# Shaping a nanobody against a heavy-metal-associated domain

The nanobody in this study covers a largely helical surface on a heavy-metal-associated domain-containing protein from the Terrabacteria group. One helix presents positively charged side chains, while another offers small residues against which the binder can pack.

Target sequence: MPNVGERIELEITGMTCASCAARIEKRLNRIDGVSASVNYATERAAVAYPPEVSPAQLIATIEAIGYAGGLAHQVA

Starting nanobody: QVQLQESGGGLVEAGGSLRLSCLGSGLSSSFDVYGWFRQAPGKEREFVASIDWEEDEINYADSVKGRFTISRDNAKNTVYLQMSSLKPEDTAVYYCAGISDGSPIVWGQGTQVTVSS

Modelled complex:
């Protein structure tokens, strides 16, 4: 069963306070079709995005506002 | 449609300086955040510097702190990257990037910087 939208989890480095999470979440959510939730405690972002947006663009957005981002790796 | 156009790349000796420019043009020429990224052969694109007008903040990658300065000339709608104390490892294609409402990050076409030893 195909998923219409894409979802990923990003790992974010450099969040030193809760306001950092809000800043990242706000900037990602301003991209049309993107829905992001950033969790300060886990240092992760859950991001749903439309076909015209790529994970690389989301990561570059995070970097441009002063943080480091990458695809989250699931570890057992 | 907004376009970003880089210029100022070239060949420079190690220890030298170079200033890159990024001109915003098109129907909307204003971004909230401007950035510079670079990509060396065989490597992933990496962040270099950014200037965030909304948060009044400037950021640099650790590898360029103290050597590179990002700035803006409001009169010319141009963002600059002043590079000094250049090293061979700074050799890359440098890309200007812009962030505005509604659209994903916008890239320029890139300008080549080559630092010879």
């Amino acid at each position: 069963m195909p998923n219409v939208g894409e979802r990923i989890e990003l790992e974010i480095t450099g969040m030193t306070c809760a306001s950092c999470a809000a800043r990242i979440e706000k900037r990602l959510n301003r991209i049309d079709g993107v829905s992001a939730s950033v969790n300060y405690a886990t240092e992760r972002a859950a991001v749903a995005y439309p076909p015209e947006v790529s994970p690389a663009q989301l990561i570059a957005t995070i970097e441009a506002i002063g943080y480091a981002g990458g695809l989250a790796h699931q570890v057992a | 449609q907004v376009q970003l156009q880089e210029s100022g790349g070239g060949l420079v000796e190690a220890g030298g300086s170079l200033r890159l420019s990024c001109l915003g043009s098109g129907l909307s020429s204003s971004f909230d955040v401007y950035g510079w990224f670079r990509q060396a052969p065989g490597k992933e694109r990496e962040f270099v510097a950014s200037i965030d007008w909304e948060e009044d903040e400037i950021n640099y990658a650790d590898s360029v702190k103290g050597r590179f300065t990002i700035s803006r000339d409001n009169a010319k709608n141009t963002v600059y990257l002043q590079m000094s104390s250049l090293k061979p490892e700074d050799t890359a294609v440098y890309y200007c990037a812009g962030i505005s409402d509604g659209s994903p990050i916008v890239w320029g076409q890139g300008t080549q910087v080559t630092v010879s030893s």

All structures and binding effects described here are computed rather than measured. Numbering is sequential along each chain and follows no antibody scheme, and residues belong to the nanobody unless assigned to the target.

Initially, acidic residues from all three binding loops (CDR1, CDR2 and CDR3) pair with target Arg23, Lys26, Arg27 and Arg30. Framework residues Phe37, Phe47 and Trp107 together cover target Ala60, Glu63 and Ala64. Each mutant is made from, and compared with, the current lead, the best design so far.

## 1. Glu57 to Ile, Ile105 to Thr

This pair is predicted to weaken binding greatly. In the lead, Glu57 of CDR2 forms a salt bridge with target Arg23, and Ile105 of CDR3 rests on target Gln57 and Ala60. The substitutions remove a charge and shrink a nonpolar side chain, but the mutant cannot be placed reliably on the target, so its contacts are unknown.

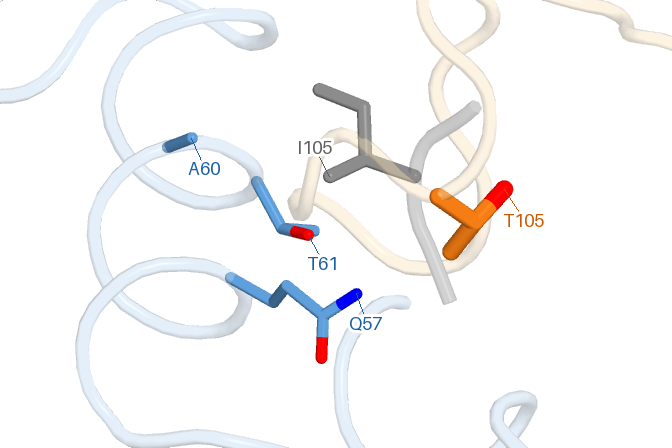
Ile105 to Thr, overlaid on the lead's pose, with the old side chain gray, the new one orange, and target Gln57, Ala60 and Thr61 blue. The close-ups each come from a single predicted structure, whose polar contacts are dashed; the text goes by what most predictions agree on, which may be fewer bonds.

## 2. Ser50 to Phe, Glu57 to Tyr, Ile99 to Thr

Together these are expected to reduce affinity sharply, and no dependable complex emerges. Ser50 of CDR2 hydrogen-bonds to the backbone of target Ala64, which a phenyl ring cannot do. Threonine also offers less nonpolar surface where Ile99 of CDR3 meets target Arg27 and Thr61, and tyrosine removes the charge facing target Arg23. Any of these may contribute.

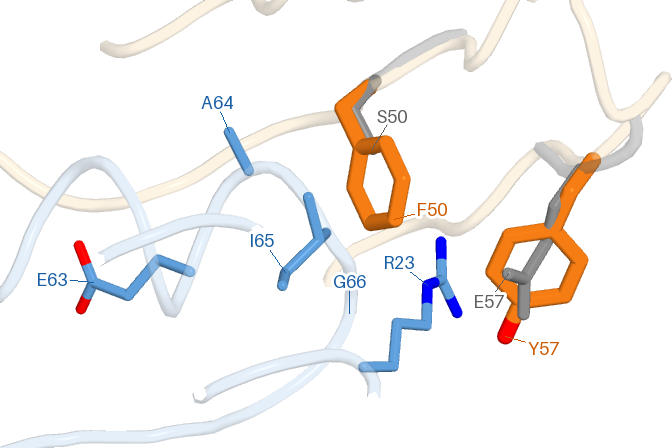
Glu57 to Tyr and Ser50 to Phe, overlaid on the lead's pose near target Arg23 and Ala64.

## 3. Asp101 to Tyr, Gly102 to Leu

These CDR3 substitutions are computed to be highly unfavorable. Asp101 pairs with target Arg30, while Gly102 makes backbone-to-backbone hydrogen bonds with target Arg30 and Asp32. Glycine's flexibility may permit that close approach, although the mutant's position is too uncertain to confirm this.

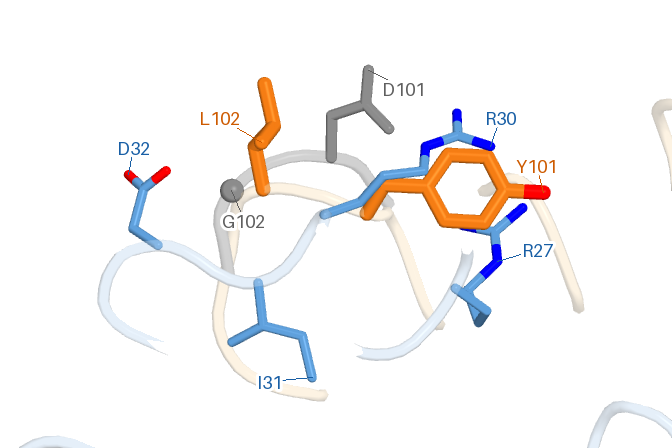
Asp101 to Tyr and Gly102 to Leu, superimposed on the lead beside target Arg30 and Asp32.

## 4. Asp32 to Ser, Ser50 to Ala, Ser103 to Pro

Binding is predicted to weaken severely, with no trustworthy binding geometry. The mutant lacks both the CDR1 carboxylate that bridges to target Arg27 and Arg30 and the hydroxyl that bonds to target Ala64. Ser103 only grazes target Ile31, but proline could reshape CDR3.

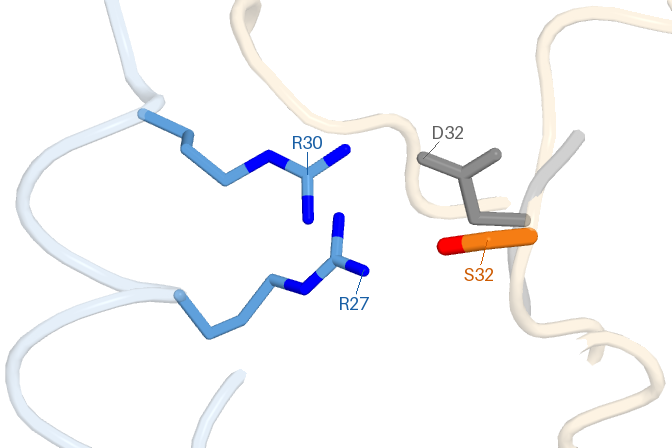
Asp32 to Ser, overlaid on the lead's pose beside target Arg27 and Arg30.

## 5. Glu57 to Lys, Ile58 to Leu

This pair is expected to enhance affinity. Lys57 gives up the salt bridge to target Arg23 and merely brushes target Ile65, while position 58 makes no consistent contact before or after. Glu55 now pairs with target Arg23, Asp52 loses its bridge to that residue, and binder Asp32 loses its bridge to target Arg30.

CDR2 may have more acidic groups than one arginine can use, though the contacts do not clearly explain the gain. Both substitutions are carried forward.

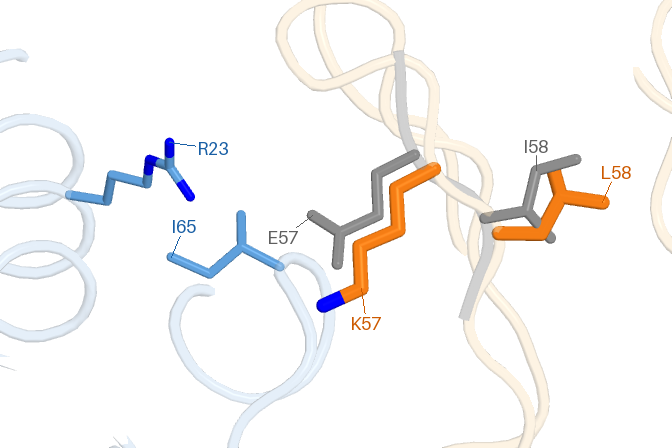
Glu57 to Lys and Ile58 to Leu, with target Arg23 and Ile65.

## 6. Asp32 to Glu, Tyr34 to Met, Ile99 to Leu

The combination is computed to be favorable and becomes the current lead. Glu32 preserves the bridge to target Arg27, and neither residue at position 34 steadily touches the target. Leu99 keeps the packing against target Arg27 and Thr61 and also reaches target Ala64. Branching farther from the backbone may fit this surface better, but leucine's contribution is not isolated.

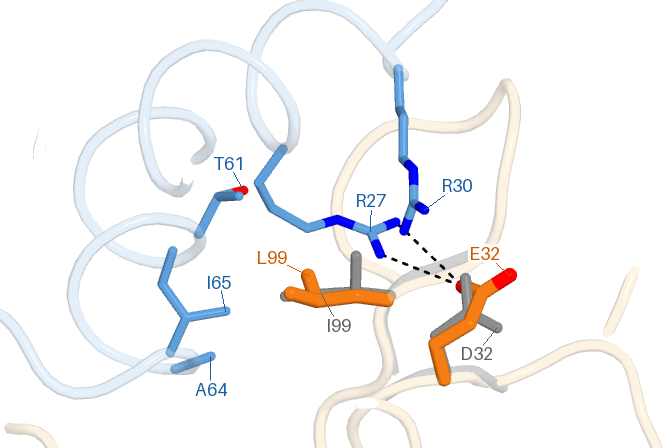
Ile99 to Leu and Asp32 to Glu, with target Arg27, Thr61 and Ala64.

## 7. Ser50 to Ile, Asp52 to Tyr

A large reduction in affinity is expected, and the mutant finds no convincing placement. Isoleucine cannot supply serine's hydrogen bond to target Ala64. Tyrosine cannot replace the salt bridge from Asp52 to target Arg23, which has reappeared in the current lead.

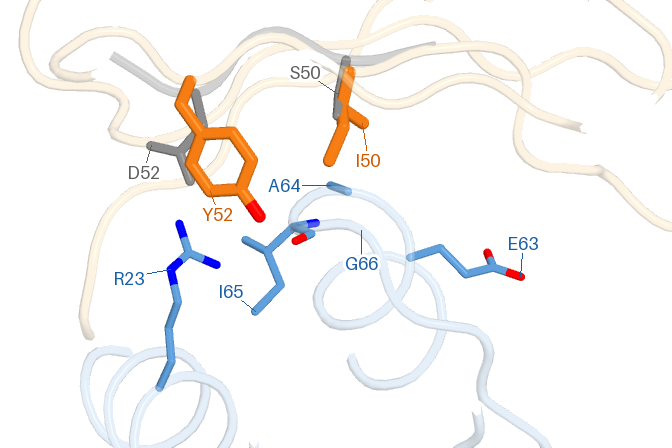
Asp52 to Tyr and Ser50 to Ile, superimposed on the lead near target Arg23 and Ala64.

## 8. Glu32 to Asp, Ser100 to Ile, Asp101 to Arg

These substitutions are predicted to strengthen binding, and all three enter the lead. Restoring Asp32 moves that position's salt bridge from target Arg27 to target Arg30, and Glu54 regains a bridge to target Lys26. Position 100 still has no stable contact.

Arg101 trades a salt bridge with target Arg30 for packing against it, despite their like charges. Arginines can stack, and nearby carboxylates may offset the repulsion, but no single substitution can be credited.

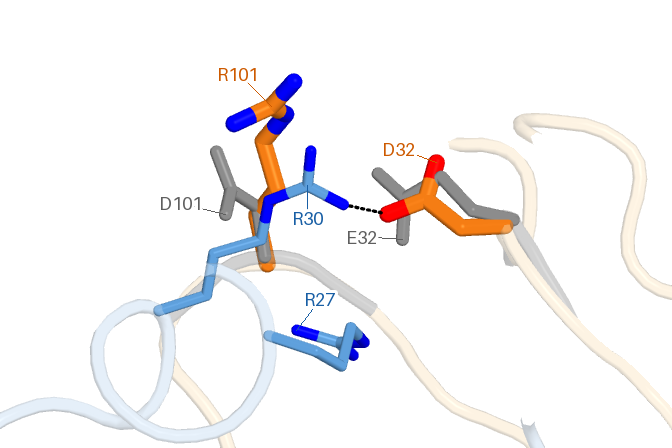
Glu32 to Asp and Asp101 to Arg, with target Arg27 and Arg30.

## 9. Asp32 to Thr, Ser50 to Trp, Gly102 to Ala

The computed effect is strongly unfavorable, and the binding geometry is unresolved. Threonine removes a charge paired with target Arg30, tryptophan probably crowds target Ala64, and alanine may disturb the backbone pairing of CDR3.

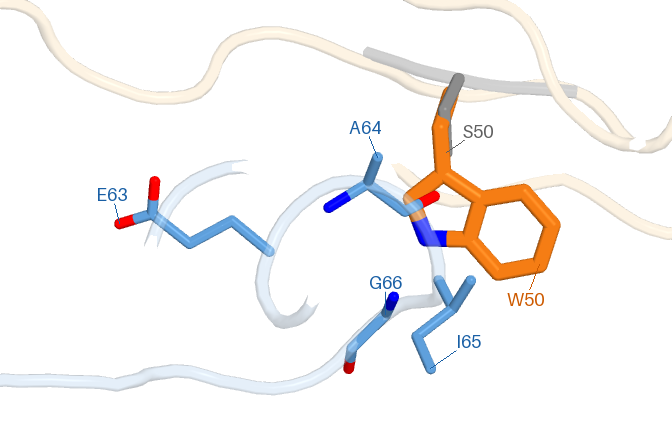
Ser50 to Trp, overlaid on the lead's pose against target Glu63 through Gly66.

## 10. Ser50 to Phe, Leu99 to Trp

Adding these two aromatic residues is predicted to weaken binding markedly. Ser50 and Leu99 both touch target Ala64, and Leu99 also lies against target Thr61. There may be too little room for rings, although no reliable complex is available to show a clash.

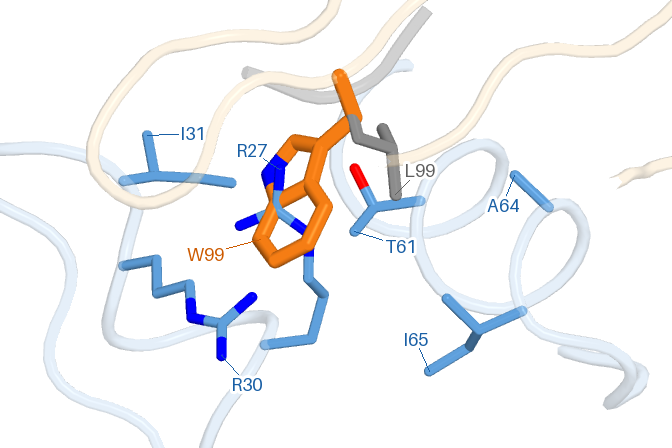
Leu99 to Trp, superimposed on the lead among target Arg27, Ile31, Thr61 and Ala64.

## 11. Glu55 to Arg, Leu99 to Thr

This mutant is expected to have reduced affinity. Arg55 still lies against target Arg23, but a salt bridge gives way to neighboring positive charges. The shorter, more polar Thr99 loses target Ala64 and scarcely reaches target Thr61. Repulsion and poorer packing plausibly both contribute.

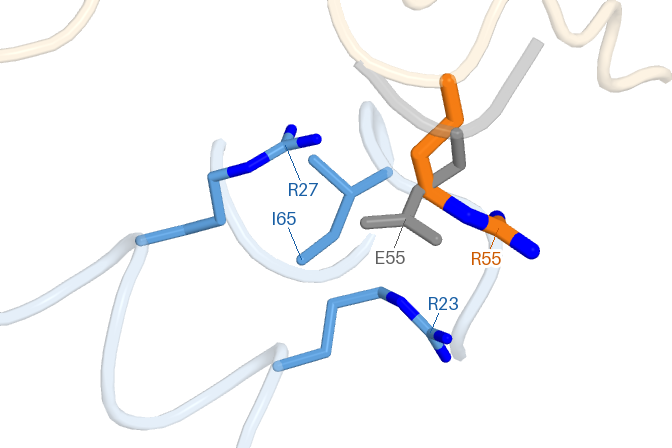
Glu55 to Arg, with target Arg23, Arg27 and Ile65.

## 12. Ser50 to Arg, Asn59 to Arg, Ile105 to Tyr

The three are computed to be very unfavorable, leaving the nanobody's placement in doubt. In the lead, Ser50 meets target Ala64, Asn59 meets target Gly66, and Ile105 meets target Gln57 and Ala60. Larger side chains may hold the binder away from these mostly small residues.

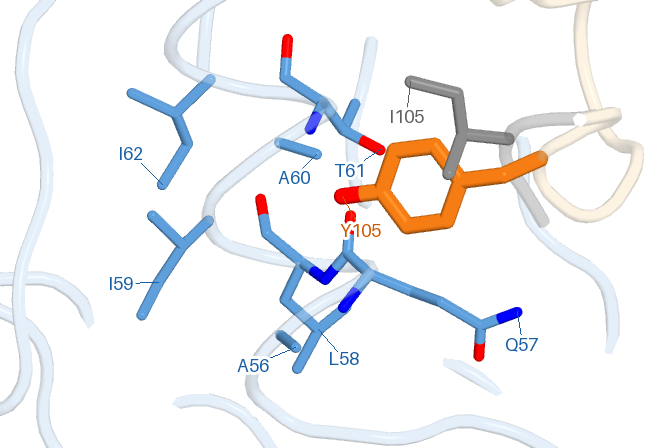
Ile105 to Tyr, overlaid on the lead's pose along target Ala56 through Ile62.

## 13. Asn59 to Ala, Leu99 to Tyr, Gly102 to Ser

Much weaker binding is predicted. Alanine shortens the side chain on target Gly66, tyrosine adds bulk near target Thr61 and Ala64, and serine may restrict the CDR3 backbone. Without a credible model of the complex, the cause remains open.

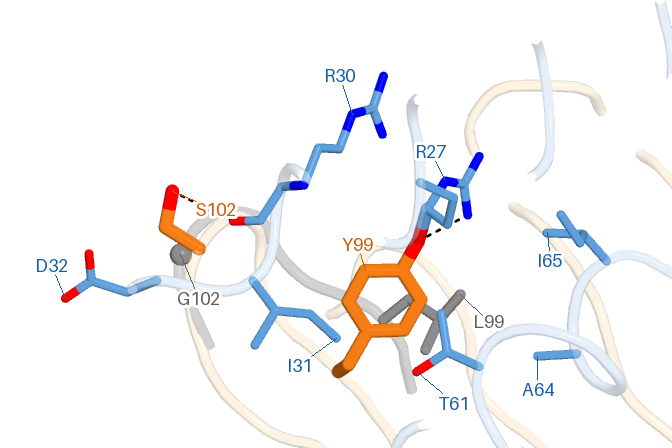
Leu99 to Tyr and Gly102 to Ser, with target Arg30, Asp32, Thr61 and Ala64.

## 14. Glu54 to Tyr, Ile100 to Glu, Pro104 to Leu

This set is expected to reduce affinity substantially. Tyr54 loses the bridges to target Lys26 and Arg30, and position 100 again makes no steady contact. Leu104 retains target Ile31 and Gln57 and adds target Val53, but Gly102 loses its backbone hydrogen bonds, perhaps because proline helps shape the loop. Bridges gained from binder Asp32 to target Arg27 and from binder Asp52 to target Arg23 apparently do not compensate.

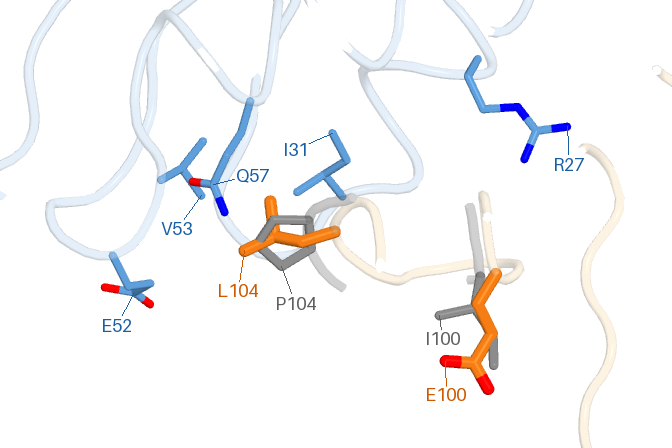
Pro104 to Leu and Ile100 to Glu, with target Ile31, Val53 and Gln57.

## 15. Val33 to Ile, Ser50 to Thr, Gly102 to Lys

The result is computed to be unfavorable. Thr50 preserves serine's hydrogen bond and packing at target Ala64, whereas Ile33 exchanges packing there for glancing contacts. Lys102 keeps the backbone bond to target Asp32 and rests against it, but loses the bond to target Arg30.

Elsewhere, binder Asp32 gains a bridge to target Arg27, Lys57 approaches the like-charged target Arg23, and Pro104 leaves target Gln57. The cost may be spread over several of these shifts.

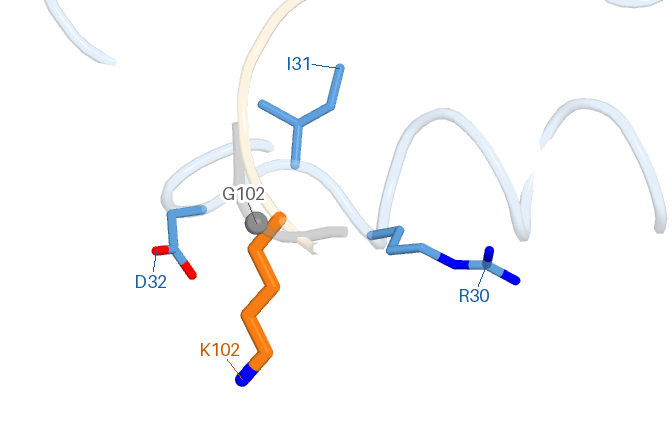
Gly102 to Lys, with target Arg30, Ile31 and Asp32.

## 16. Glu55 to Arg, Asn59 to Asp, Leu99 to Val

These changes are predicted to weaken binding greatly, and the new contacts cannot be assigned. Possible causes are the charge reversal facing target Arg23, a new charge beside target Gly66, and a shorter reach toward target Thr61 and Ala64.

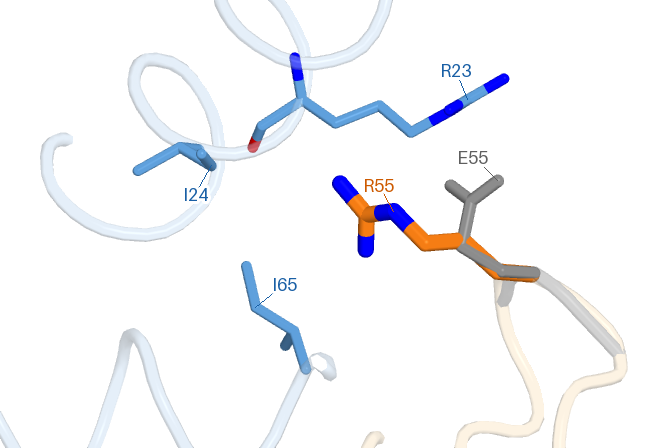
Glu55 to Arg, superimposed on the lead near target Arg23, Ile24 and Ile65.

## What the target wants from a binder

Mutant 8 is the best design overall, with much stronger predicted binding than the starting nanobody and an interface modelled with moderate confidence. It carries Tyr34 to Met, Glu57 to Lys, Ile58 to Leu, Ile99 to Leu, Ser100 to Ile and Asp101 to Arg.

Final nanobody: QVQLQESGGGLVEAGGSLRLSCLGSGLSSSFDVMGWFRQAPGKEREFVASIDWEEDKLNYADSVKGRFTISRDNAKNTVYLQMSSLKPEDTAVYYCAGLIRGSPIVWGQGTQVTVSS

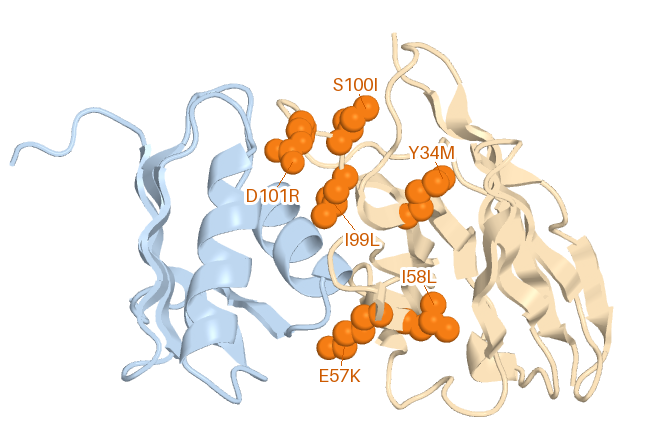
The final complex, with the target pale blue, the binder pale orange, and side chains that differ from the start as orange spheres.

Because every mutant combines substitutions, preferences at single positions are inferences. The predictions favor acidic residues at binder positions 32, 54 and 55, facing target Arg23, Lys26 and Arg30, while positions 57 and 101 can accept positive charge. Against the other helix, they favor a medium-sized aliphatic residue such as Leu99 and a small hydroxyl-bearing one such as Ser50, supported by Val33, Asn59, Ile105 and the unvaried framework aromatics. They also favor keeping Gly102 and Pro104, where CDR3 pairs with the target backbone. They argue against bulky residues at position 50, aromatic or shortened side chains at 99, and removing the negative charge at 54 or 55.